Substitutions in a minibinder against a bacterial MmcQ-like protein

The starting design was an 89-residue minibinder that set a helix and a β-sheet against its target, a bacterial MmcQ-like protein. All structures and outcomes described here were computed predictions, and none was measured at the bench.

Target sequence: MITLDKVRKLALALPEAKEEPHFEKISFRVSKKIFATVDQENKKIVLKFDQNDQDFFSAASKGSVYPIENKWGQQGWTCVEMKSTDLALFKDMLVVSYCGVAPKRLVEVVRQNSQYLKKNKFNL

Starting binder sequence: DEELRRRLLRVKAEIKRIIEERLGRPVDLRVMYTQSIEILQVRARLDGKLVARIVFKREGGEWVVINHEIDPRLAGNFQRLIDVVRRNL

Backbone model:
Amino acid sequence: MITLDKVRKLALALPEAKEEPHFEKISFRVSKKIFATVDQENKKIVLKFDQNDQDFFSAASKGSVYPIENKWGQQGWTCVEMKSTDLALFKDMLVVSYCGVAPKRLVEVVRQNSQYLKKNKFNL
Amino acid sequence: DEELRRRLLRVKAEIKRIIEERLGRPVDLRVMYTQSIEILQVRARLDGKLVARIVFKREGGEWVVINHEIDPRLAGNFQRLIDVVRRNL
């Protein structure tokens, strides 16, 4: 199970990430843009992806990752079930969401982390 | 990693050939692999419509299918498609 404490540790380890309230939820932002929210009551995380990443991660889950309903889902907002989503998958998804909203200079910092330099994505 | 890229391109070519032989038409085949989580997806589209998707996760040294969506016309080829991945990766 992914806990709020785990989400905090992972999100705040990203460059210049900040935690802020967001209505009844908690948000994580970089340069004021949301890359993750946590609904503790309903045990759901929301991340933002482009269409290709949303499709990939949704298909890679066992029903635990899916677009939220309506046009928000069509714009890339994606629900992650905290109870059933694999932690390793979540870690990758979180970085992808962050990089989709972060300034290019910070994306480059994340890309040059030795962990990510040795781990390839292929789209052939 | 050039060796891994070559193997993935072989998987792409072989799966594309199998599906196109069965359907009699060209398909848009994509092979997507995220090494950090060891998830591989093969996705074929005919005229923009999904005809095959197979998602693999590497578990215990083996490629395990964790999700799939296969057009009924390809049902008889499902195991053969899986075998392409297992033989080459």

The binder's first strand paired with the target's C-terminal segment, with backbone hydrogen bonds from Val31, Tyr33 and the loop residue Gln35 to target Leu124, Phe122 and Asn120. Its first helix covered target Phe122 and Leu124. The face of the sheet lay over the target helix carrying Asp55, Phe56, Ala59 and Ala60, where binder Arg43 and Arg53 formed salt bridges with Asp55.

Each variant was made from the parent sequence, meaning the best design up to that point. All substitutions were in the binder.

1. Lys12→Val and Arg30→Phe changed a first-helix residue resting against target Leu124 and a first-strand residue grazing target Asn123 and Leu124. Predicted affinity was much lower, and the starting design remained the parent. The variant could not be placed reliably on the target, so its contacts were unknown. Removing positive charges near the target's C-terminal carboxylate may have contributed.

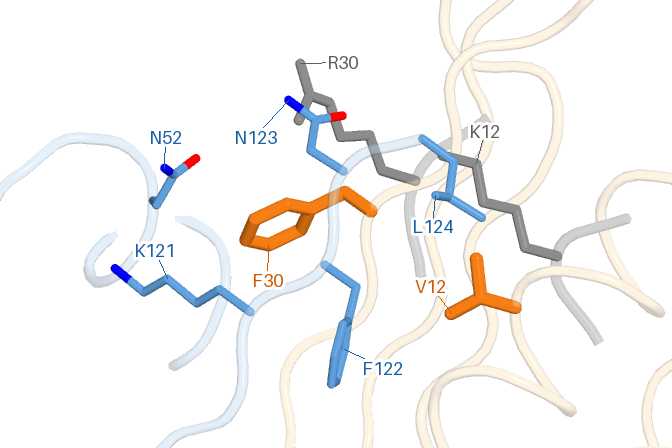
Arg30→Phe and Lys12→Val near target Asn123 and Leu124, with old side chains gray, new ones orange and target residues blue. These views use one predicted model apiece and draw its polar contacts as dashes; the text follows the consensus of the predictions, so the two can differ.

2. Thr34→Asp and Ser36→Asn altered the end of the first strand and the following loop. Thr34 had touched target Lys121, while Ser36 had contacted target Lys119 and hydrogen-bonded to Asp92. Predicted affinity was much higher, and this variant became the parent sequence. Asp34 lay against target Phe56 and Lys121, Asn36 kept the bond to Asp92, and binder Gln35 reached target Phe122. A short acidic side chain may suit the space beside Lys121 despite the nearby negative charge of Asp92, although neither substitution was tested alone.

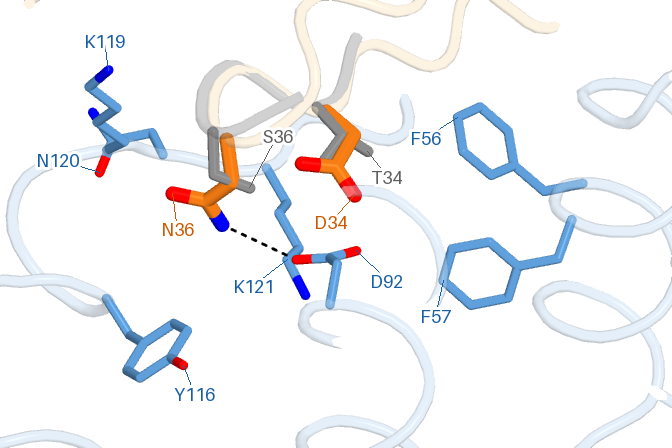
Thr34→Asp and Ser36→Asn with target Phe56, Asp92, Lys119 and Lys121.

3. Tyr33→Phe, Asp34→Arg and Asn36→Ile replaced residues that met, respectively, target Phe122, the Phe56 and Lys121 pair, and Asp92. The variant had lower predicted affinity. Phe33 kept the tyrosine's contacts. Arg34 gained a salt bridge to target Asp92 but brought positive charge close to Lys121, and Ile36 traded its hydrogen bond for contact with target Gln115 and Tyr116. The repulsion and the lost bond may have outweighed the new bridge.

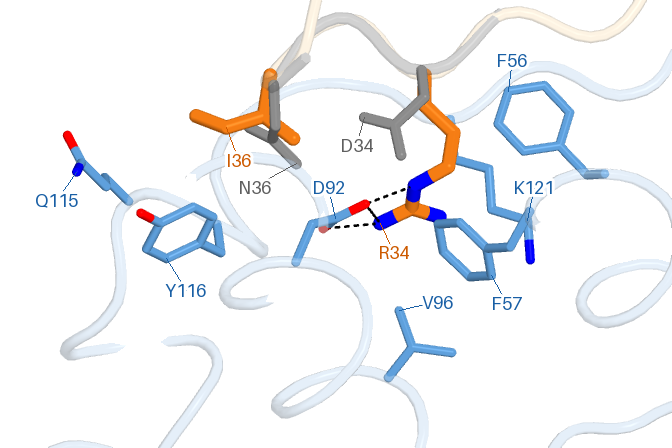
Asp34→Arg and Asn36→Ile with target Asp92, Gln115, Tyr116 and Lys121.

4. Leu29→Met changed a first-strand residue that only brushed target Leu124, and Leu81→Phe a second-helix residue with no lasting target contact. Predicted affinity came out much lower. Neither new side chain gained a partner, while binder Gln35 lost its side-chain hydrogen bond to the target Asn120 backbone and its contact with Phe122. Contacts at the substituted sites did not explain the drop.

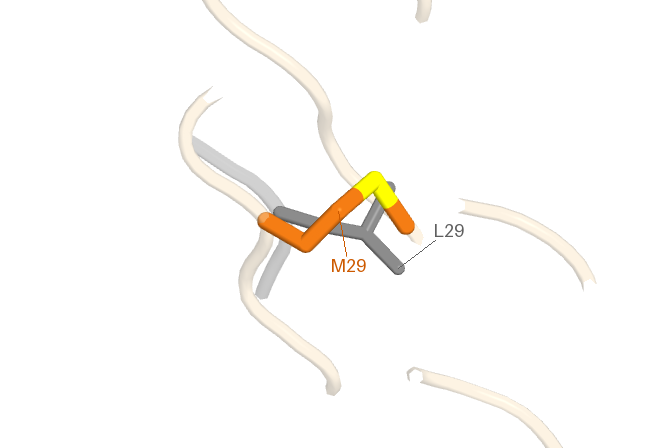
Leu29→Met, with the old binder laid onto the new pose and no target residue near enough to draw.

5. Arg53→Phe, in the third strand, replaced a residue that bridged to target Asp55 and touched Ala59. Ile66→Met, in the fourth, changed a marginal neighbor of target Ala60. The pair gave much lower predicted affinity. Phe53 retained only the Ala59 contact, Met66 skimmed target Ala60 and Lys62, and binder Asn36 lost its bond to target Asp92. Loss of the salt bridge, which a neutral ring cannot make, was a likely cause.

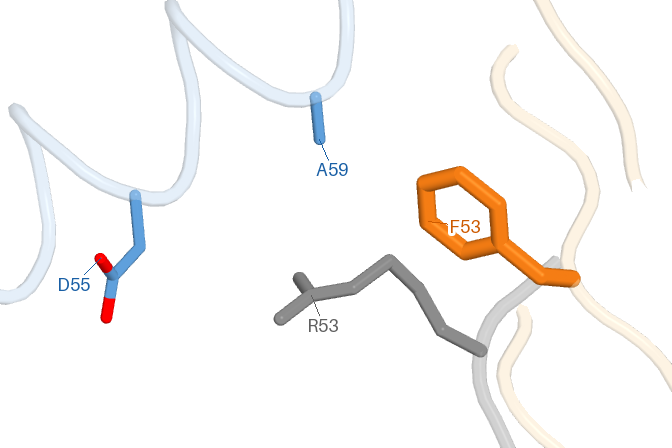
Arg53→Phe beside target Asp55 and Ala59.

6. Leu29→Val, Asn36→Thr and Ile66→Lys were combined. Asn36 had hydrogen-bonded to target Asp92, while Leu29 and Ile66 had only grazed target Leu124 and Ala60. Predicted affinity was far lower, and no dependable binding pose emerged. Threonine, like isoleucine before it, branches next to the backbone and may have fitted the loop poorly, but the cause could not be traced.

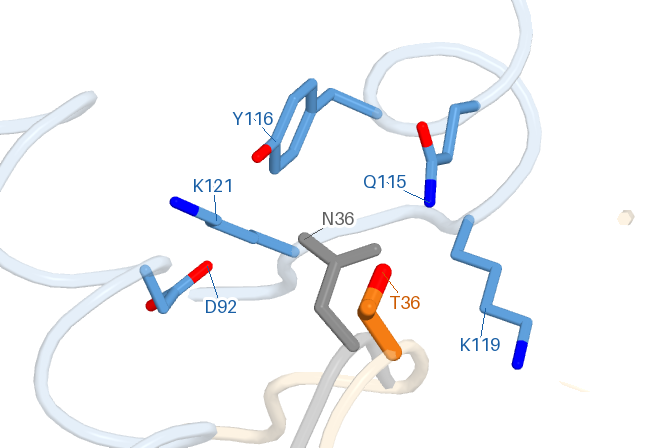
Asn36→Thr, with the variant laid onto the earlier design's pose, near target Asp92, Lys119 and Lys121.

7. Leu4→Phe enlarged a first-helix residue lying on target Phe122, and Met32→Trp a first-strand residue touching target Phe56 and Asn123. Predicted affinity was lower than the parent's. Both rings kept those contacts and Trp32 added a hydrogen bond to Asn123, but binder Arg30 lost its own bond to that residue and Gln35 left target Phe122. The added bulk may have displaced neighboring interactions.

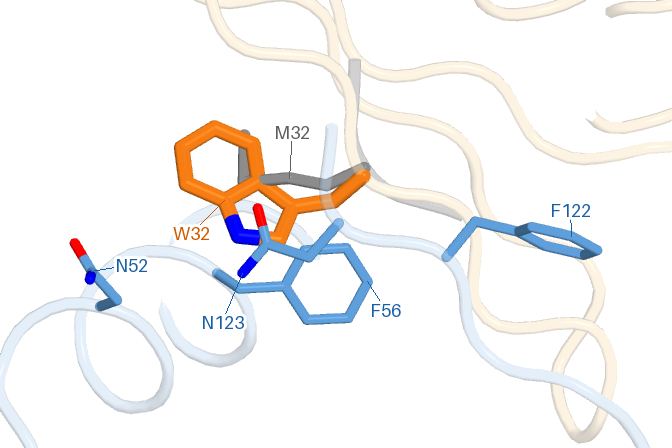
Met32→Trp with target Asn52, Phe56, Phe122 and Asn123.

8. Gln41→Met changed a second-strand residue lying against target Phe56. Phe78→Tyr and Leu81→Phe changed second-helix residues without persistent target contacts. Predicted affinity was higher, and all three substitutions entered the parent sequence. Met41 stayed on Phe56, and binder Arg30, Met32 and Arg43 gained contacts with target Asn52, although Arg53 left target Ala59. Flexible, nonpolar methionine plausibly suited the aromatic ring better than an amide did, but indirect help from the helix substitutions could not be excluded.

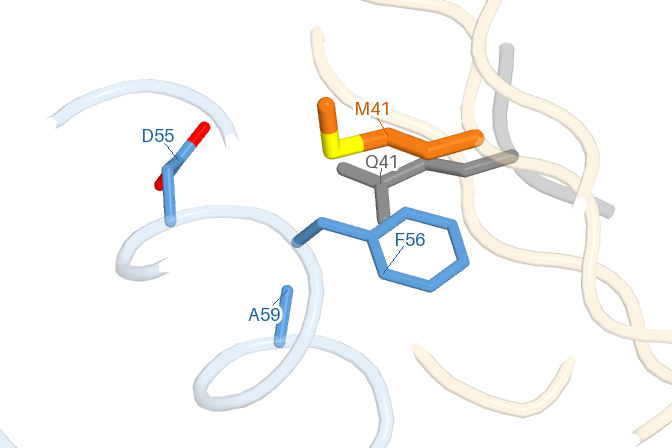
Gln41→Met with target Asp55, Phe56 and Ala59.

9. Val31→Phe and Asp34→Trp put aromatic rings into the first strand, where Val31 had paired with the target Leu124 backbone and Asp34 had touched target Phe56 and Lys121. The result was much lower predicted affinity. The backbone bond survived and Trp34 also reached target Phe57, Asp92 and Val96, but binder Arg30 and Met32 lost interactions with target Asn123. Accommodating the rings may have disturbed the rest of the strand.

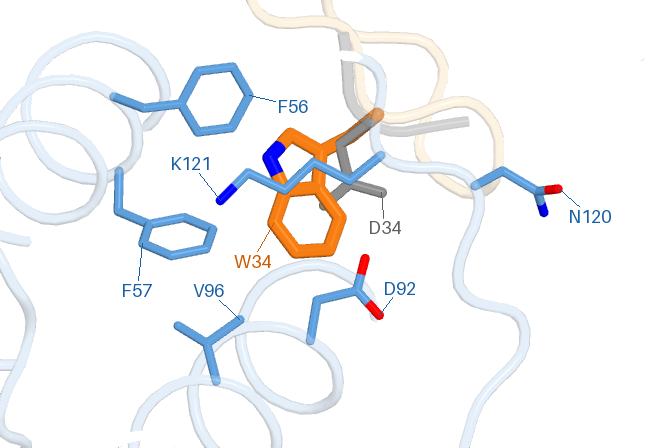
Asp34→Trp among target Phe56, Phe57, Asp92, Val96 and Lys121.

10. Asp1→Ala, Leu4→Val and Ile37→Val each shortened a side chain. Asp1 had skimmed target Asn120 and Phe122, Leu4 had rested on Phe122, and the loop residue Ile37 had met target Leu89 and Asp92. Predicted affinity was essentially unchanged, and the parent was kept. Val4 still reached Phe122 and Val37 still reached Leu89, suggesting that smaller aliphatic groups sufficed for these hydrophobic contacts.

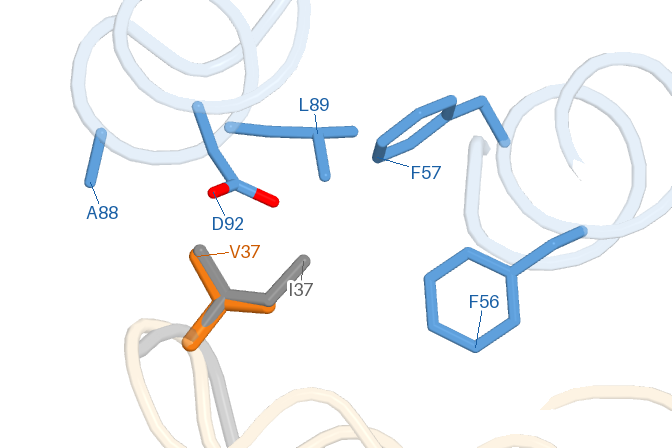
Ile37→Val near target Ala88, Leu89 and Asp92.

11. Leu4→Phe, Ile37→Leu and Arg43→Pro came together. Leu4 had contacted target Phe122, Ile37 had contacted target Leu89 and Asp92, and second-strand Arg43 had bonded to target Asn52 and Asp55. Predicted affinity fell sharply. Phe4 and Leu37 kept their hydrophobic partners, but Pro43 lost both polar interactions, and binder Arg45 bridged to Asp55 instead. Proline lacks a backbone amide hydrogen and probably distorted the strand as well.

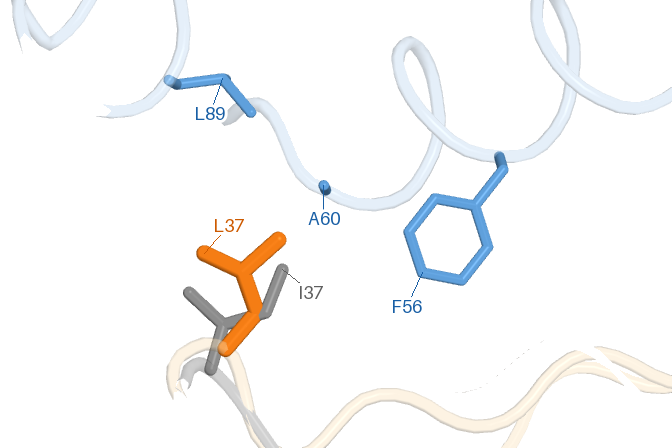
Ile37→Leu, with the old binder laid onto the new pose, near target Phe56, Ala60 and Leu89.

12. This variant carried Lys12→Ser, Gln35→Leu and Met41→Thr. The Lys12 and Gln35 side chains had hydrogen-bonded to the target backbone at Leu124 and Asn120, and Met41 had covered target Phe56. Predicted affinity was much lower. Ser12 no longer held the target, Leu35 kept its backbone pairing and touched target Phe122, and Thr41 remained on Phe56. Losing side-chain hydrogen bonds at both ends of the paired segment was a plausible reason.

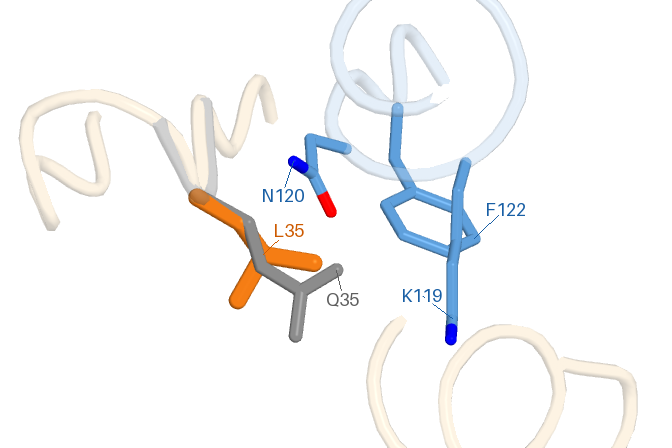
Gln35→Leu with target Lys119, Asn120 and Phe122.

13. Ile15→Val and Asn77→Asp altered the first and second helices at sites with no regular target contact. Predicted affinity stayed about level, and neither substitution was adopted. The new residues also made no lasting contact, which suggested that modest changes were tolerated here.

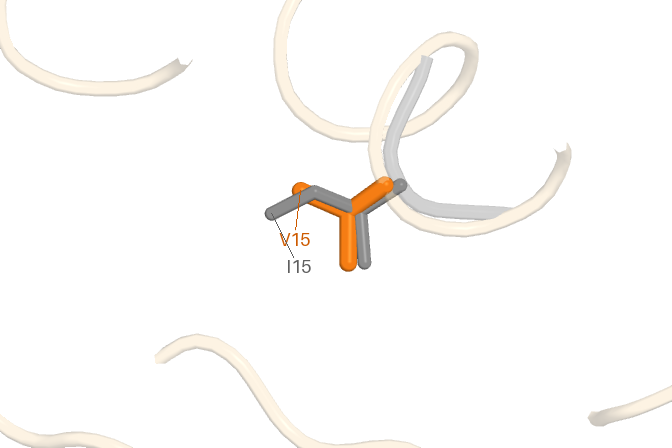
Ile15→Val, with no target residue close enough to draw.

14. Met32→Gln replaced a side chain touching target Asn52, Phe56 and Asn123, and Asp34→Arg one touching target Phe56 and Lys121. Together they gave far lower predicted affinity. Gln32 hydrogen-bonded to target Asn52 and Asp53, and Arg34 again bridged to target Asp92 while sitting near Lys121. Binder Arg30 lost interactions with target Asn52 and Asn123. The new polar bonds apparently did not offset these losses and the burial of polar groups beside Phe56.

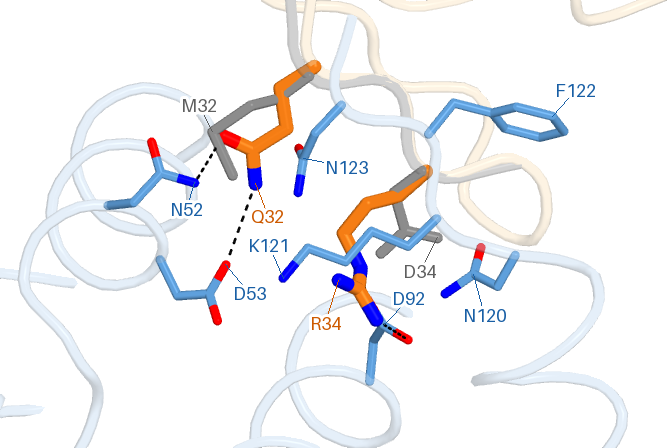
Asp34→Arg and Met32→Gln with target Asn52, Asp53, Asp92 and Lys121.

15. Glu38→Asp shortened a second-strand residue with no stable target partner, and Val55→Met lengthened a third-strand residue resting on target Ala59. Predicted affinity hardly moved, so the parent sequence stood. Met55 spread across target Phe56, Ala59 and Ala60, and Asp38 remained unengaged. The contacts did not explain why wider coverage brought no gain.

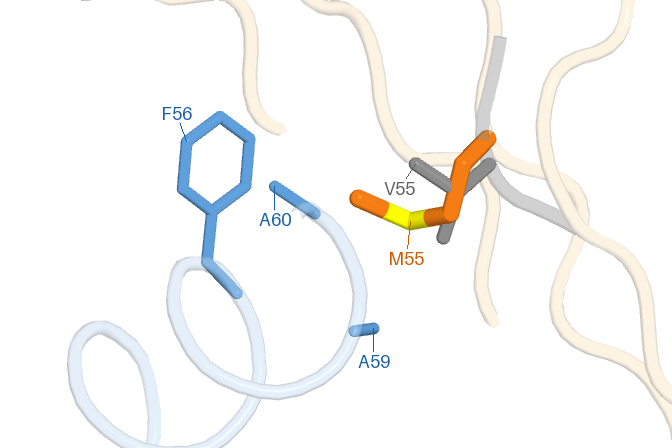
Val55→Met with target Phe56, Ala59 and Ala60.

16. Val31→Ile enlarged the residue paired with target Leu124, and Arg53→Asn replaced a salt-bridge partner of target Asp55. Predicted affinity was much lower. Ile31 preserved the backbone bond, but Asn53 merely grazed target Ala59, and binder Arg30, Met32 and Arg43 lost contacts with target Asn52. As in variant 5, the missing salt bridge was the likeliest cause, though extra bulk at position 31 may have added to it.

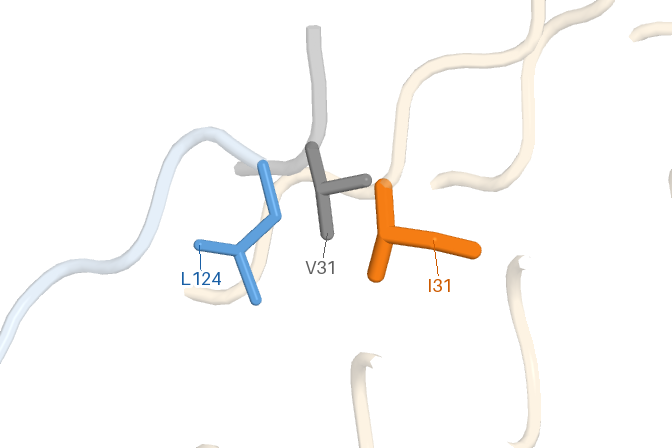
Val31→Ile beside target Leu124.

17. Arg5→Ile, Asp34→Tyr and Asn67→Met were made together. First-helix Arg5 had covered target Phe122 and Leu124, Asp34 had met target Phe56 and Lys121, and fourth-strand Asn67 had hydrogen-bonded to the target Ala59 backbone. Predicted affinity dropped steeply. Ile5 retained only Phe122 and Met67 lost the hydrogen bond, while Tyr34 added target Phe57 and a bond to Asp53. Either loss, or another large residue at position 34, could have been responsible.

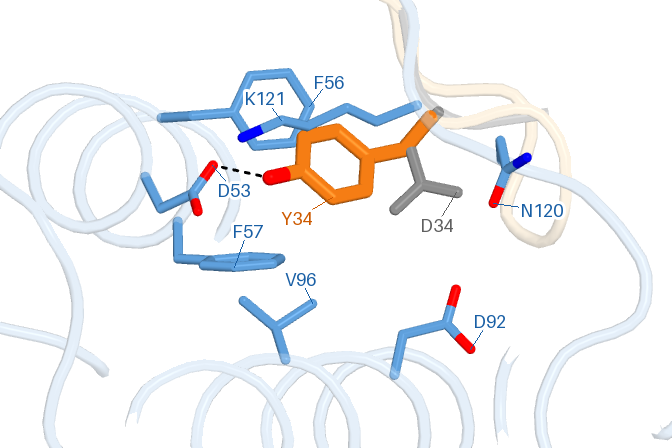
Asp34→Tyr with target Asp53, Phe56, Phe57 and Lys121.

18. Arg5→Met, Lys12→Tyr and Ile37→His changed residues that had, respectively, covered target Phe122 and Leu124, bonded to the Leu124 backbone, and touched target Leu89 and Asp92. The variant's predicted affinity was lower. Met5 kept the old contacts and His37 added target Ala88, but Tyr12 scarcely reached Leu124, and binder Leu8 lost contact with it too. A looser hold on the target's terminal residue was the probable cost.

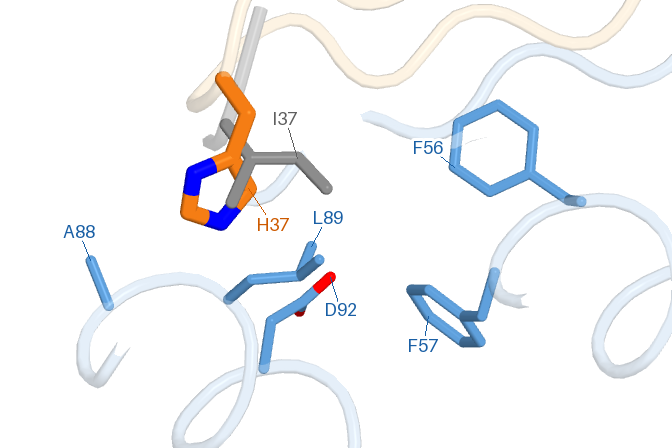
Ile37→His near target Ala88, Leu89 and Asp92.

The best design overall was variant 8, carrying Thr34→Asp, Ser36→Asn, Gln41→Met, Phe78→Tyr and Leu81→Phe. Its predicted affinity was much higher than that of the starting design, and its interface was modelled with confidence.

Final binder sequence: DEELRRRLLRVKAEIKRIIEERLGRPVDLRVMYDQNIEILMVRARLDGKLVARIVFKREGGEWVVINHEIDPRLAGNYQRFIDVVRRNL

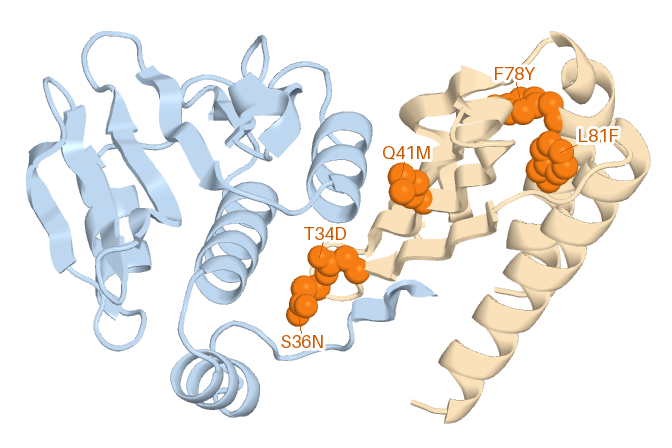
The whole final complex, with the target pale blue, the binder pale orange and side chains that differ from the start as orange spheres.

Because substitutions always came in groups, preferences at single positions remained inferences. The predictions favored a binder whose backbone at positions 31, 33 and 35 paired with the target's C-terminal segment, while Leu4, Arg5, Leu8 and Leu9 covered target Phe122 and Leu124. They also favored side chains able to hydrogen-bond to the target backbone: Lys12 to Leu124, Gln35 to Asn120, Asn67 to Ala59 and, in the final design, Asn36 to Lys119.

On the binder's sheet, the preferred arrangement had methionines at 32 and 41, together with Ile39, around target Phe56, and arginines at 43 and 53 facing target Asp55. Position 34 appeared to need a short side chain, with aspartate beside target Lys121 faring best, and isoleucine or valine at 37 served to cover target Leu89. The predictions argued against replacing binder Lys12, Arg43 or Arg53, putting proline in the sheet, or adding bulk at binder positions 4, 31, 32 and 34, even where the larger residue reached more of the target.